The target is a MarR family transcriptional regulator from Escherichia.

Target sequence: MSFLLPCGGIMNNIDLLKTITNYKKIKNPAYPAQESLLIHLYIRVNDKIQSIIENELSEYRINTSTFMVLVSLYMSDDYCQSPSDIYKELQFSKTNITHIIDKLEKKNIAKRINNKNDRRSKSICLTPDGVTLAQKLINTQNVMLKKIWSGLSDDEMKTFELANKKLLSNLNVN

Starting nanobody sequence: QVQLVETGGGLVQPGGSLRLSCTASGFSVKDYNMTWYRQAPGKQRELVAVIYYRGDDTNYTDSVRGRFTISRDNTKNMVYLQMNSLKPEDTAVYYCNVRKLESWGQGTQVTVSS

Predicted starting complex, target first:
């Protein structure tokens, strides 16, 4: 069996992946065929979901990092957060957050609010256009999330959630 | 108890003006971002104006910028929306809101038609 087929077809070749893992199991009964298949499936499903999300965000000319900042502000109490809270919450560098906020302010999506009577005076706040954009993006994402998972039953989704929590615990994810 | 009561809506011709008032009780308007929303029939609520709690900075959605002015009177505990150069697309129910307290008024109808 030749590996000369184009690599560009591998994502569409789940049946080939099953065939290879089954063949390896026949040749060596100790081969972890199901574990190997699950890893490949997990990676391919993740790549497809990320591609779908990125394509949707590109329609608004917003990358994933900017979207995360918008959601963080939208979910905050008054649509406002301090810059330090934003980069701690999102695990972004101060330089990256400053760059994102500068762009959002230029587009009138967010604004820096200073209070001369408060030593921690800077807040980053959504404008009305920023709130509208964030709502639209969140609603679009909610519709897309329902669509992505619509092929699974409620029980399948619950089982998947439980399995992923166990996997993360075993991997000691920080 | 937190309450917001909007007044000042009505019927006005295109190009006319209205001033909406929001009377707040149970909290001080100086301490919160105060907002005006509007909802046209069959549409979702739209945030149109905000006055930020730190200082007197304001901001507006693009469709009302230059025509609407939000302000507050901290001694009367009131928030205002001055609406000038009104257009038929400004027809909506207007709501005063304070997001941090999850409180809404009942709304006041603004109708712009000849």
């Amino acid at each position: 069996m030749s590996f000369l087929l184009p690599c560009g077809g591998i994502m569409n070749n789940i049946d080939l992946l099953k065939t290879i893992t089954n063949y390896k199991k026949i040749k060596n009964p100790a081969y972890p065929a199901q574990e190997s298949l699950l890893i490949h499936l997990y990676i391919r499903v993740n790549d497809k979901i990320q591609s779908i999300i990125e394509n949707e965000l590109s329609e608004y000319r917003i990358n994933t990092s900017t979207f995360m900042v918008l959601v963080s502000l939208y979910m905050s109490d008054d649509y406002c957060q301090s810059p330090s809270d934003i980069y701690k919450e999102l695990q972004f560098s101060k330089t990256n957050i400053t760059h994102i906020i500068d762009k959002l302010e230029k587009k009138n999506i967010a604004k820096r609010i200073n209070n001369k009577n408060d030593r921690r005076s800077k807040s980053i706040c959504l404008t009305p256009d920023g709130v509208t954009l964030a709502q639209k993006l969140i609603n679009t994402q909610n519709v897309m999330l329902k669509k992505i998972w619509s092929g699974l039953s409620d029980d399948e989704m619950k089982t998947f959630e439980l399995a992923n929590k166990k996997l993360l615990s075993n991997l000691n994810v920080n | 108890q937190v309450q917001l009561v909007e007044t000042g809506g009505g019927l006005v011709q295109p190009g006319g003006s209205l001033r909406l008032s929001c009377t707040a009780s149970g909290f001080s308007v100086k301490d919160y971002n105060m907002t005006w929303y509007r909802q046209a029939p069959g549409k979702q609520r739209e945030l149109v104006a905000v006055i930020y709690y730190r200082g007197d900075d304001t901001n507006y959605t693009d469709s009302v910028r230059g025509r609407f002015t939000i302000s507050r009177d901290n001694t009367k505990n009131m928030v205002y929306l001055q609406m000038n150069s009104l257009k038929p697309e400004d027809t909506a129910v207007y709501y005063c809101n304070v997001r941090k307290l999850e409180s809404w008024g009942q709304g006041t109808q603004v109708t712009v038609s000849s």

All structures and outcomes are computed rather than measured, with each effect drawn from a comparison of predicted interfaces.

## Mutant 1: R54N

Carrying R54N, the binder is predicted to bind the target more readily than the starting design. In CDR2, R54 lies against target I113 and N115. The shorter asparagine keeps the I113 contact and hydrogen-bonds to the target's N114 backbone. Nearby, binder Y53 gains a hydrogen bond to target S123, and binder D57 a salt bridge to target K111. A closer fit of CDR2 may outweigh the hydrogen bonds lost elsewhere, from binder Y37 to target Y79 and from binder R99 to the target's D77 backbone. This mutant becomes the reference, on which further swaps are made.

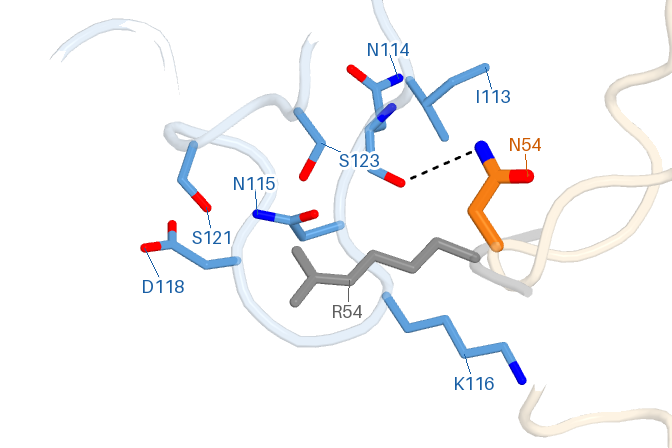
R54N beside target I113, N114 and N115, with the old side chain in gray, the new in orange and target residues in blue. Only one of the repeated predictions is pictured each time, with dashes for its possible hydrogen bonds; only those that persist from model to model count as bonds in the text.

## Mutant 2: Y52S+R99F

The Y52S+R99F mutant is predicted to bind far more loosely than the reference and is set aside. In the reference, CDR2 residue Y52 rests on target I113 and C125 and hydrogen-bonds to the L126 backbone. CDR3 residue R99 bonds to target Y79 and the backbone of Y74 and S76. Serine lacks tyrosine's reach and phenylalanine lacks arginine's hydrogen-bond donors, so either could be responsible, but the mutant yields no reliable complex to inspect.

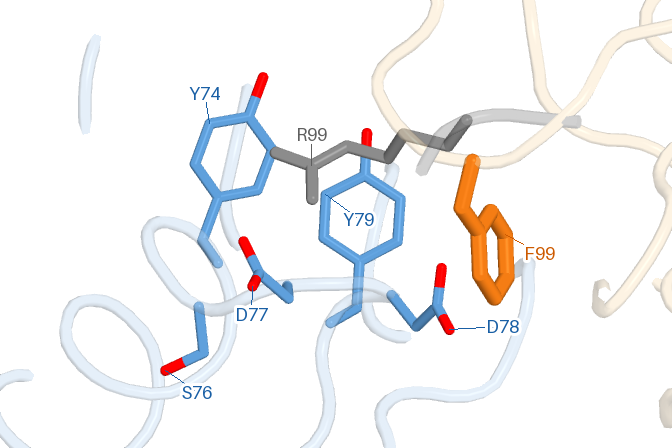
R99F with target Y74, S76 and Y79.

## Mutant 3: D31E

Introducing D31E brings essentially no shift in predicted binding. In CDR1, D31 only grazes target K116, whereas the longer glutamate forms a salt bridge with it. Binder R99 regains its bond to the target's D77 backbone, while the binder's K100 backbone loses its bond to target D78. These changes may cancel, or the bridge may be worth little. The reference keeps D31.

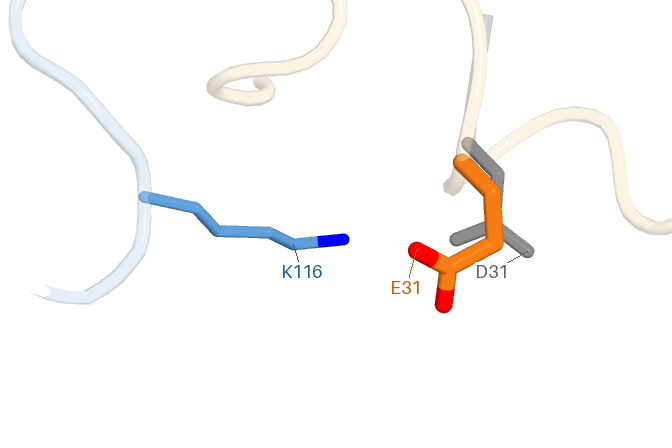
D31E with target K116.

## Mutant 4: R99N

With R99N, the modelled association with the target seems to deteriorate. Asparagine still lies against target Y79, but the hydrogen bonds to that residue and to the Y74 and S76 backbone disappear. It is probably too short to reach these partners, and arginine is retained.

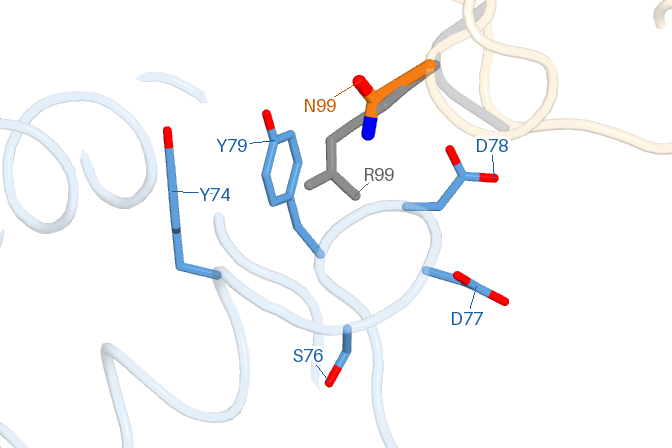
R99N near target Y74, S76 and Y79.

## Mutant 5: Y53R+G55Y

When Y53R+G55Y is put into CDR2, predicted affinity falls. Binder Y53 hydrogen-bonds to target N115 and S123, whereas arginine merely brushes K116. The new binder Y55 leans on target K116, which glycine scarcely reached. The lost bonds, a positive charge near lysine or reduced loop flexibility could each contribute. Neither swap is kept.

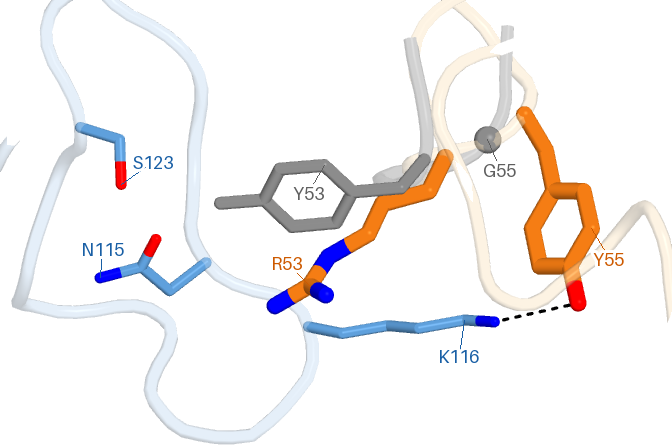
Y53R+G55Y with target N115, K116 and S123.

## Mutant 6: N59L+K100P

Bearing N59L+K100P, the binder is expected to bind much less readily, and the reference stands. No dependable bound arrangement emerges. Before the swaps, N59 in CDR2 hydrogen-bonds to target N108 and sits against T127 and P128, while K100 in CDR3 contacts target D78 and bonds to it through the backbone. Leucine removes a polar amide, and proline removes a backbone NH and constrains the loop, so either swap could be damaging.

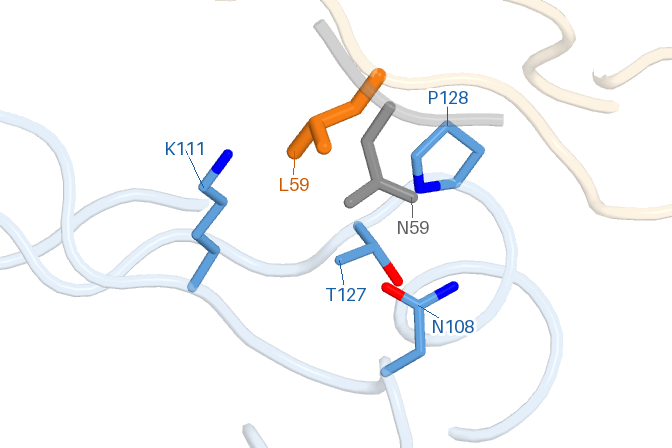
N59L among target N108, T127 and P128.

## Mutant 7: V50D+R99K

The V50D+R99K mutant is computed to be a far looser binder than the reference and is discarded. It cannot be placed on the target with confidence. In the reference, V50 of CDR2 meets the nonpolar ring of target P128, where burying an aspartate would probably be costly. Lysine at binder position 99 preserves charge but has less hydrogen-bonding capacity. This mutant alone cannot separate the effects.

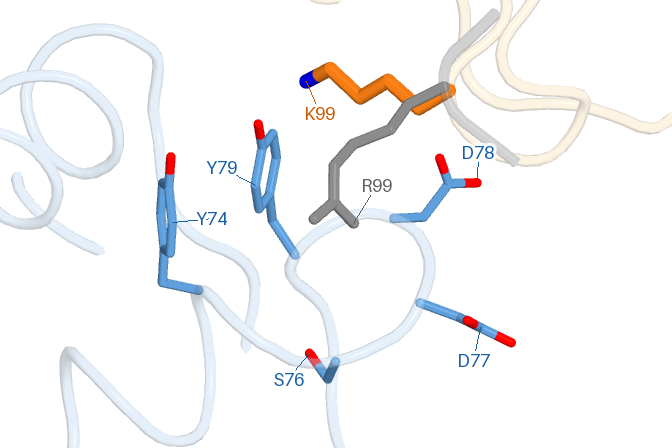
R99K laid onto the reference pose, near target Y74, S76 and Y79.

## Mutant 8: Y52T+Y53H

Introducing Y52T+Y53H produces a steep decline in predicted binding, so both tyrosines stay. With no trustworthy complex, only the old contacts offer an explanation. Threonine is probably too small to cover target I113 and C125 and reach the L126 backbone, and histidine may not reproduce the bonds to target N115 and S123.

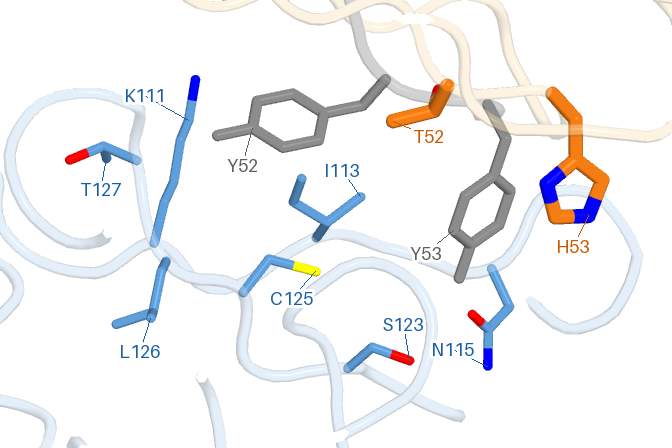
Y52T+Y53H with target I113, N115, S123, C125 and L126.

## Mutant 9: K100Y

With K100Y, the predicted association deteriorates sharply, and the swap is dropped. The binder no longer adopts a well-defined position on the target. Its K100 sits against target D78, in an acidic loop that plausibly suits a flexible, positive side chain. Tyrosine could in principle keep the backbone hydrogen bond, which suggests that lost charge or added bulk is the cause.

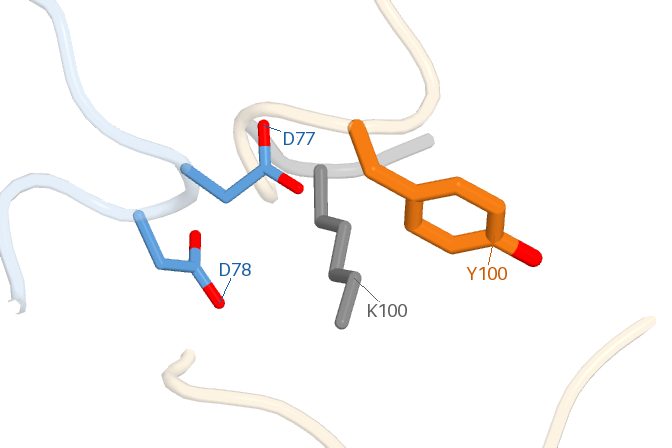
K100Y laid onto the reference pose, beside target D77 and D78.

## Mutant 10: D57Y+T58A

When D57Y+T58A enters CDR2, computed affinity falls. Binder D57 lies against target K111 and I113 and forms a salt bridge with the lysine, whereas tyrosine only skims I113. Alanine gives up the faint contact of binder T58 with target K111, and binder Y53 loses its bond to target S123. The missing bridge is a plausible cause, although neither swap is isolated. The reference is unchanged.

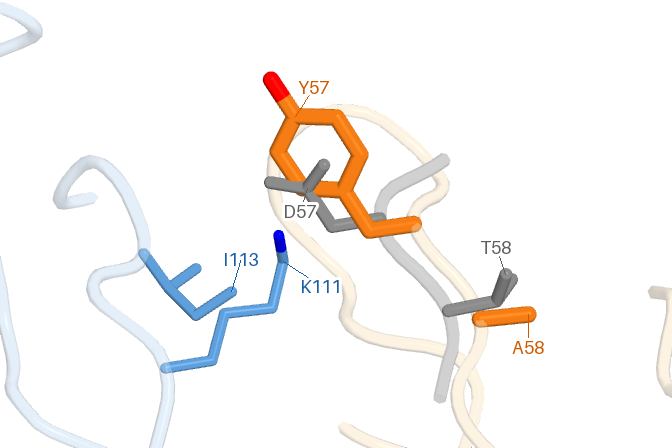
D57Y+T58A with target K111 and I113.

## Mutant 11: D31G+G55R

Carrying D31G+G55R, the binder is predicted to bind less readily, and the pair is not adopted. Both original residues lightly touch target K116, and neither replacement holds a steady contact. Binder N33 gains a hydrogen bond to target D78, but the bonds from binder Y53 to target S123 and from the binder's K100 backbone to target D78 are lost. Altered loop shape or a more positive surface near target K116 may be responsible.

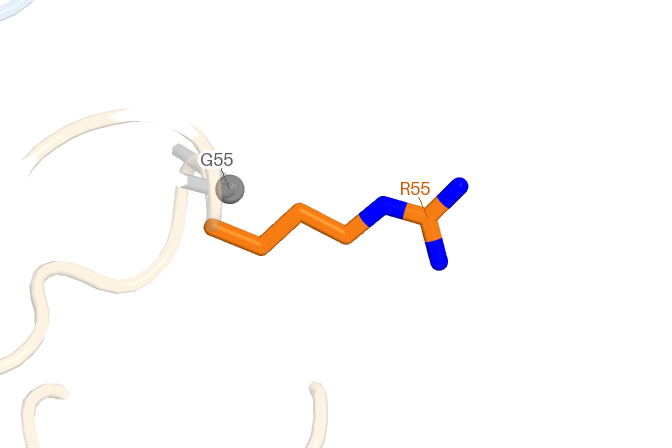
G55R, with no target residue near enough to be drawn.

## Mutant 12: Y53N

The Y53N mutant is predicted to bind on par with the reference. Asparagine gives up the hydrogen bonds to target N115 and S123 for a glancing contact with K116, and binder Y52 loses its bond to the target's L126 backbone. The contacts do not explain this tolerance, but binder Y53 appears dispensable. The reference stays as it is.

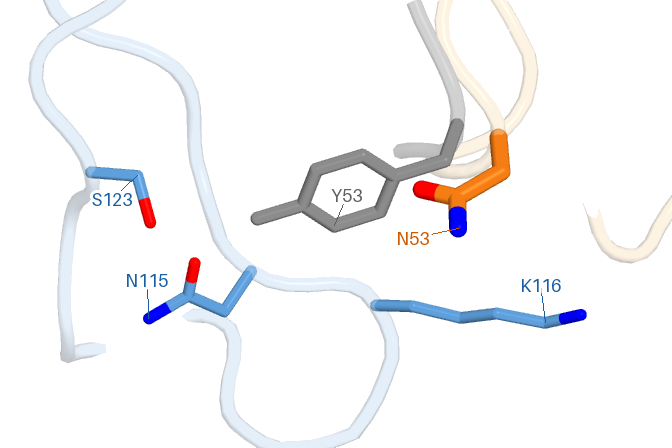
Y53N with target N115, K116 and S123.

## Mutant 13: R99Y

Introducing R99Y leads to a decline in modelled binding. Tyrosine settles against target D78 and Y79 and bonds to the L126 backbone, but forfeits arginine's hydrogen bonds to Y74, S76 and Y79. The bond from the binder's K100 backbone to target D78 also goes. As with asparagine, the lost bonds or the lost positive charge may account for the result, and R99 remains.

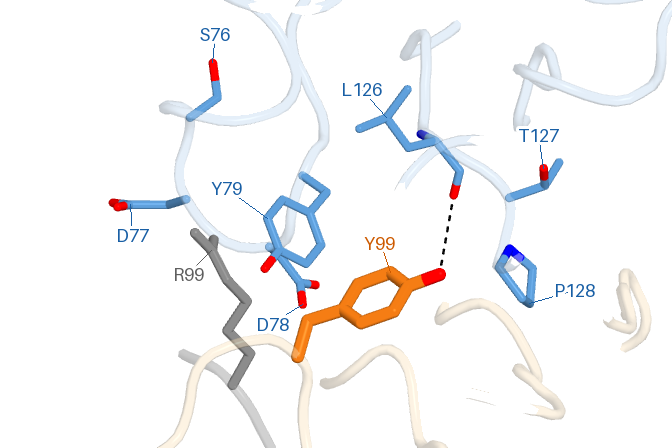
R99Y with target D78, Y79 and L126.

## Mutant 14: N33L+Y53N

With N33L+Y53N, the modelled association seems to improve, and this mutant becomes the reference, retaining R54N. Leucine in CDR1 rests on target D78, as asparagine did. Binder N53 only brushes target D78 and K116, without tyrosine's hydrogen bonds. Binder Y37 recovers its bond to target Y79, although other contacts lapse, including that of binder N54 with target I113. Because Y53N alone is neutral, the gain points to N33L, by itself or together with N53. Leucine may fill the space better, but the contacts do not establish this.

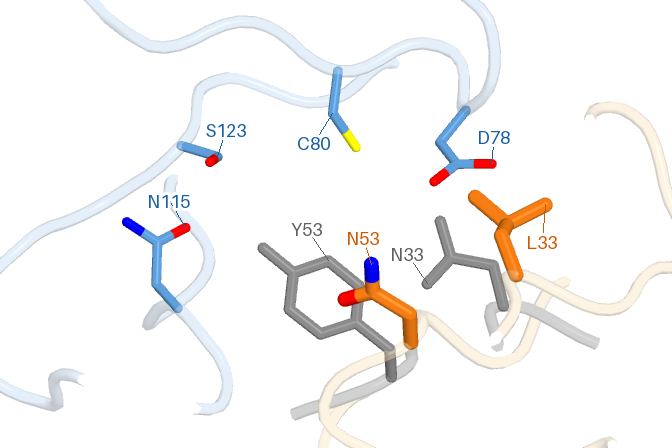
N33L+Y53N with target D78, C80, N115 and S123.

## Mutant 15: L33F

When L33F is put into the new reference, predicted affinity falls. Phenylalanine extends beyond target D78 to C80 and C125. Meanwhile, binder Y52 loses its contact with target C125 and its bond to the L126 backbone, and binder D57 parts from target I113. The larger ring seems to crowd out a more useful neighbour, so leucine is kept.

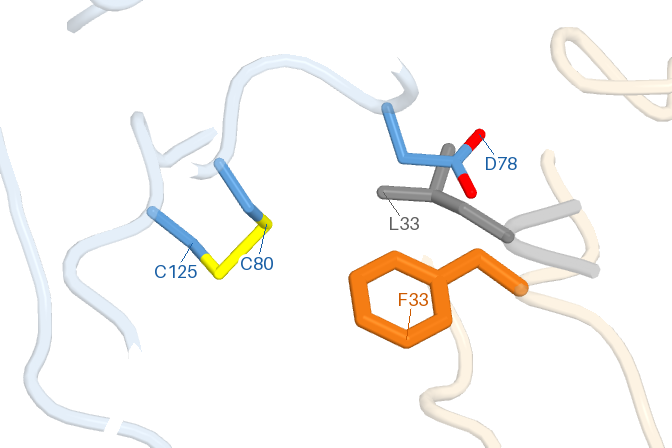
L33F with target D78, C80 and C125.

## Mutant 16: Y52F

Bearing Y52F, the binder is expected to bind far less readily, and tyrosine is retained. No credible complex is obtained, although the ring that covers target I113 and C125 is preserved. Only the hydroxyl is removed, which implicates its hydrogen bond to the target's L126 backbone. However, mutant 12 loses that bond without penalty, so the hydroxyl may matter for more than this interaction.

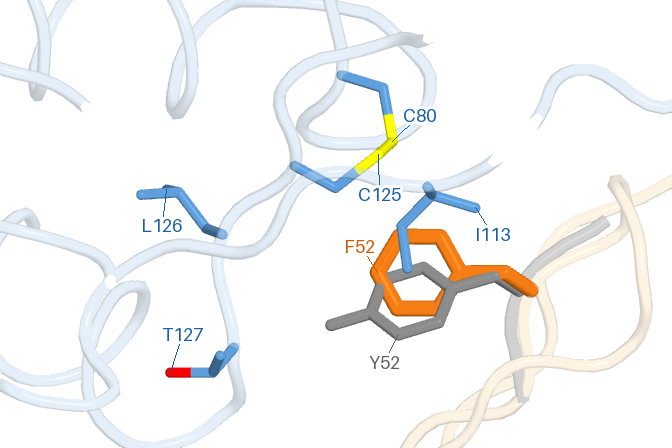
Y52F laid onto the reference pose, with target I113, C125 and L126.

## Mutant 17: T58D

The T58D mutant is computed to bind more loosely than the reference and is not kept. Threonine and aspartate both make only marginal contact with target K111, and nothing else changes at the interface. The contacts leave this decline unexplained.

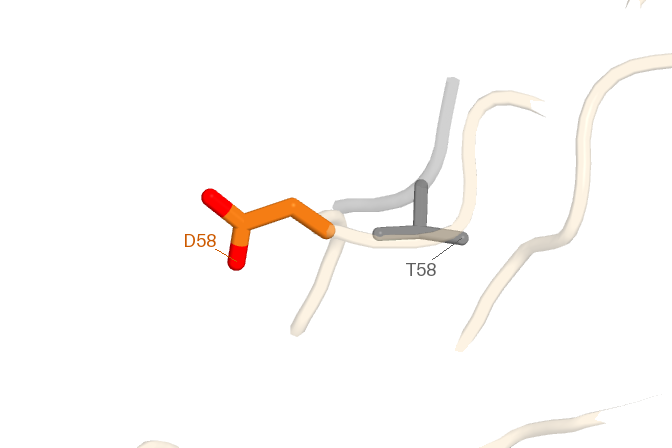
T58D, with no target residue close enough to be shown.

## Mutant 18: R99K

Introducing R99K gives no appreciable shift in predicted binding, and the reference keeps arginine. Lysine loses the hydrogen bond to target Y79 but still lies against it and bonds to the Y74 and S76 backbone. Set beside asparagine and tyrosine, this suggests that a long, positive donor is what matters. It also makes V50D the likelier cause of the decline in mutant 7, although the backgrounds differ.

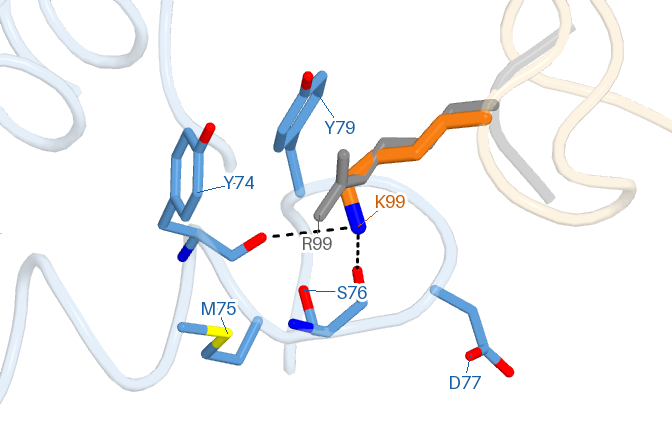
R99K with target Y74, S76 and Y79.

## The resulting design

The best design overall is mutant 14, which carries N33L+Y53N+R54N. It is predicted to bind far better than the starting nanobody, with moderate confidence in the modelled interface.

Final sequence: QVQLVETGGGLVQPGGSLRLSCTASGFSVKDYLMTWYRQAPGKQRELVAVIYNNGDDTNYTDSVRGRFTISRDNTKNMVYLQMNSLKPEDTAVYYCNVRKLESWGQGTQVTVSS

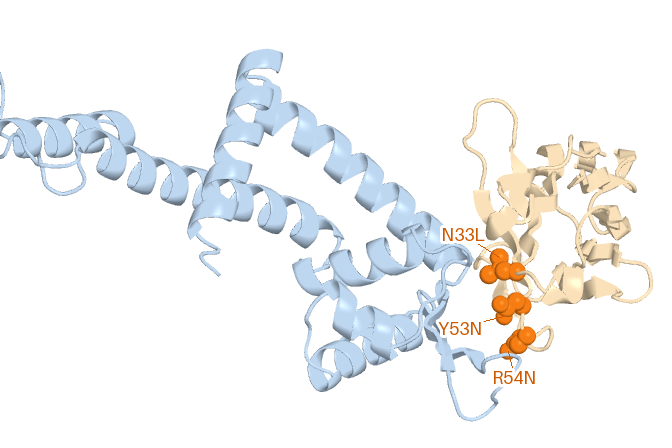
The whole final complex, with the target in pale blue, the binder in pale orange and side chains that differ from the start as orange spheres.

The predictions favor a binder anchored through both CDR2 and CDR3. In CDR2, they favor Y52, with its hydroxyl, against target I113, C125 and L126, and asparagine over arginine at binder position 54, beside the target's N114 backbone. In CDR3, they favor long, positive side chains facing the target's Y74 to Y79 segment: arginine or lysine at binder position 99, and lysine at 100. Leucine suits binder position 33, at least alongside N53.

Evidence from paired swaps more tentatively supports a nonpolar V50 on target P128, an acidic D57 opposite target K111 and a polar N59 beside target N108. The binder's framework adds contacts not tested by any swap, from Y37 to target Y79, from L47 to target P128 and V131, and from T61, D62 and R65 to target D129.

On the binder, D31E and Y53N are tolerated. The predictions disfavor replacing Y52, placing phenylalanine at 33, aspartate at 58 or probably at 50, a neutral residue such as asparagine or tyrosine at 99, and tyrosine at 100.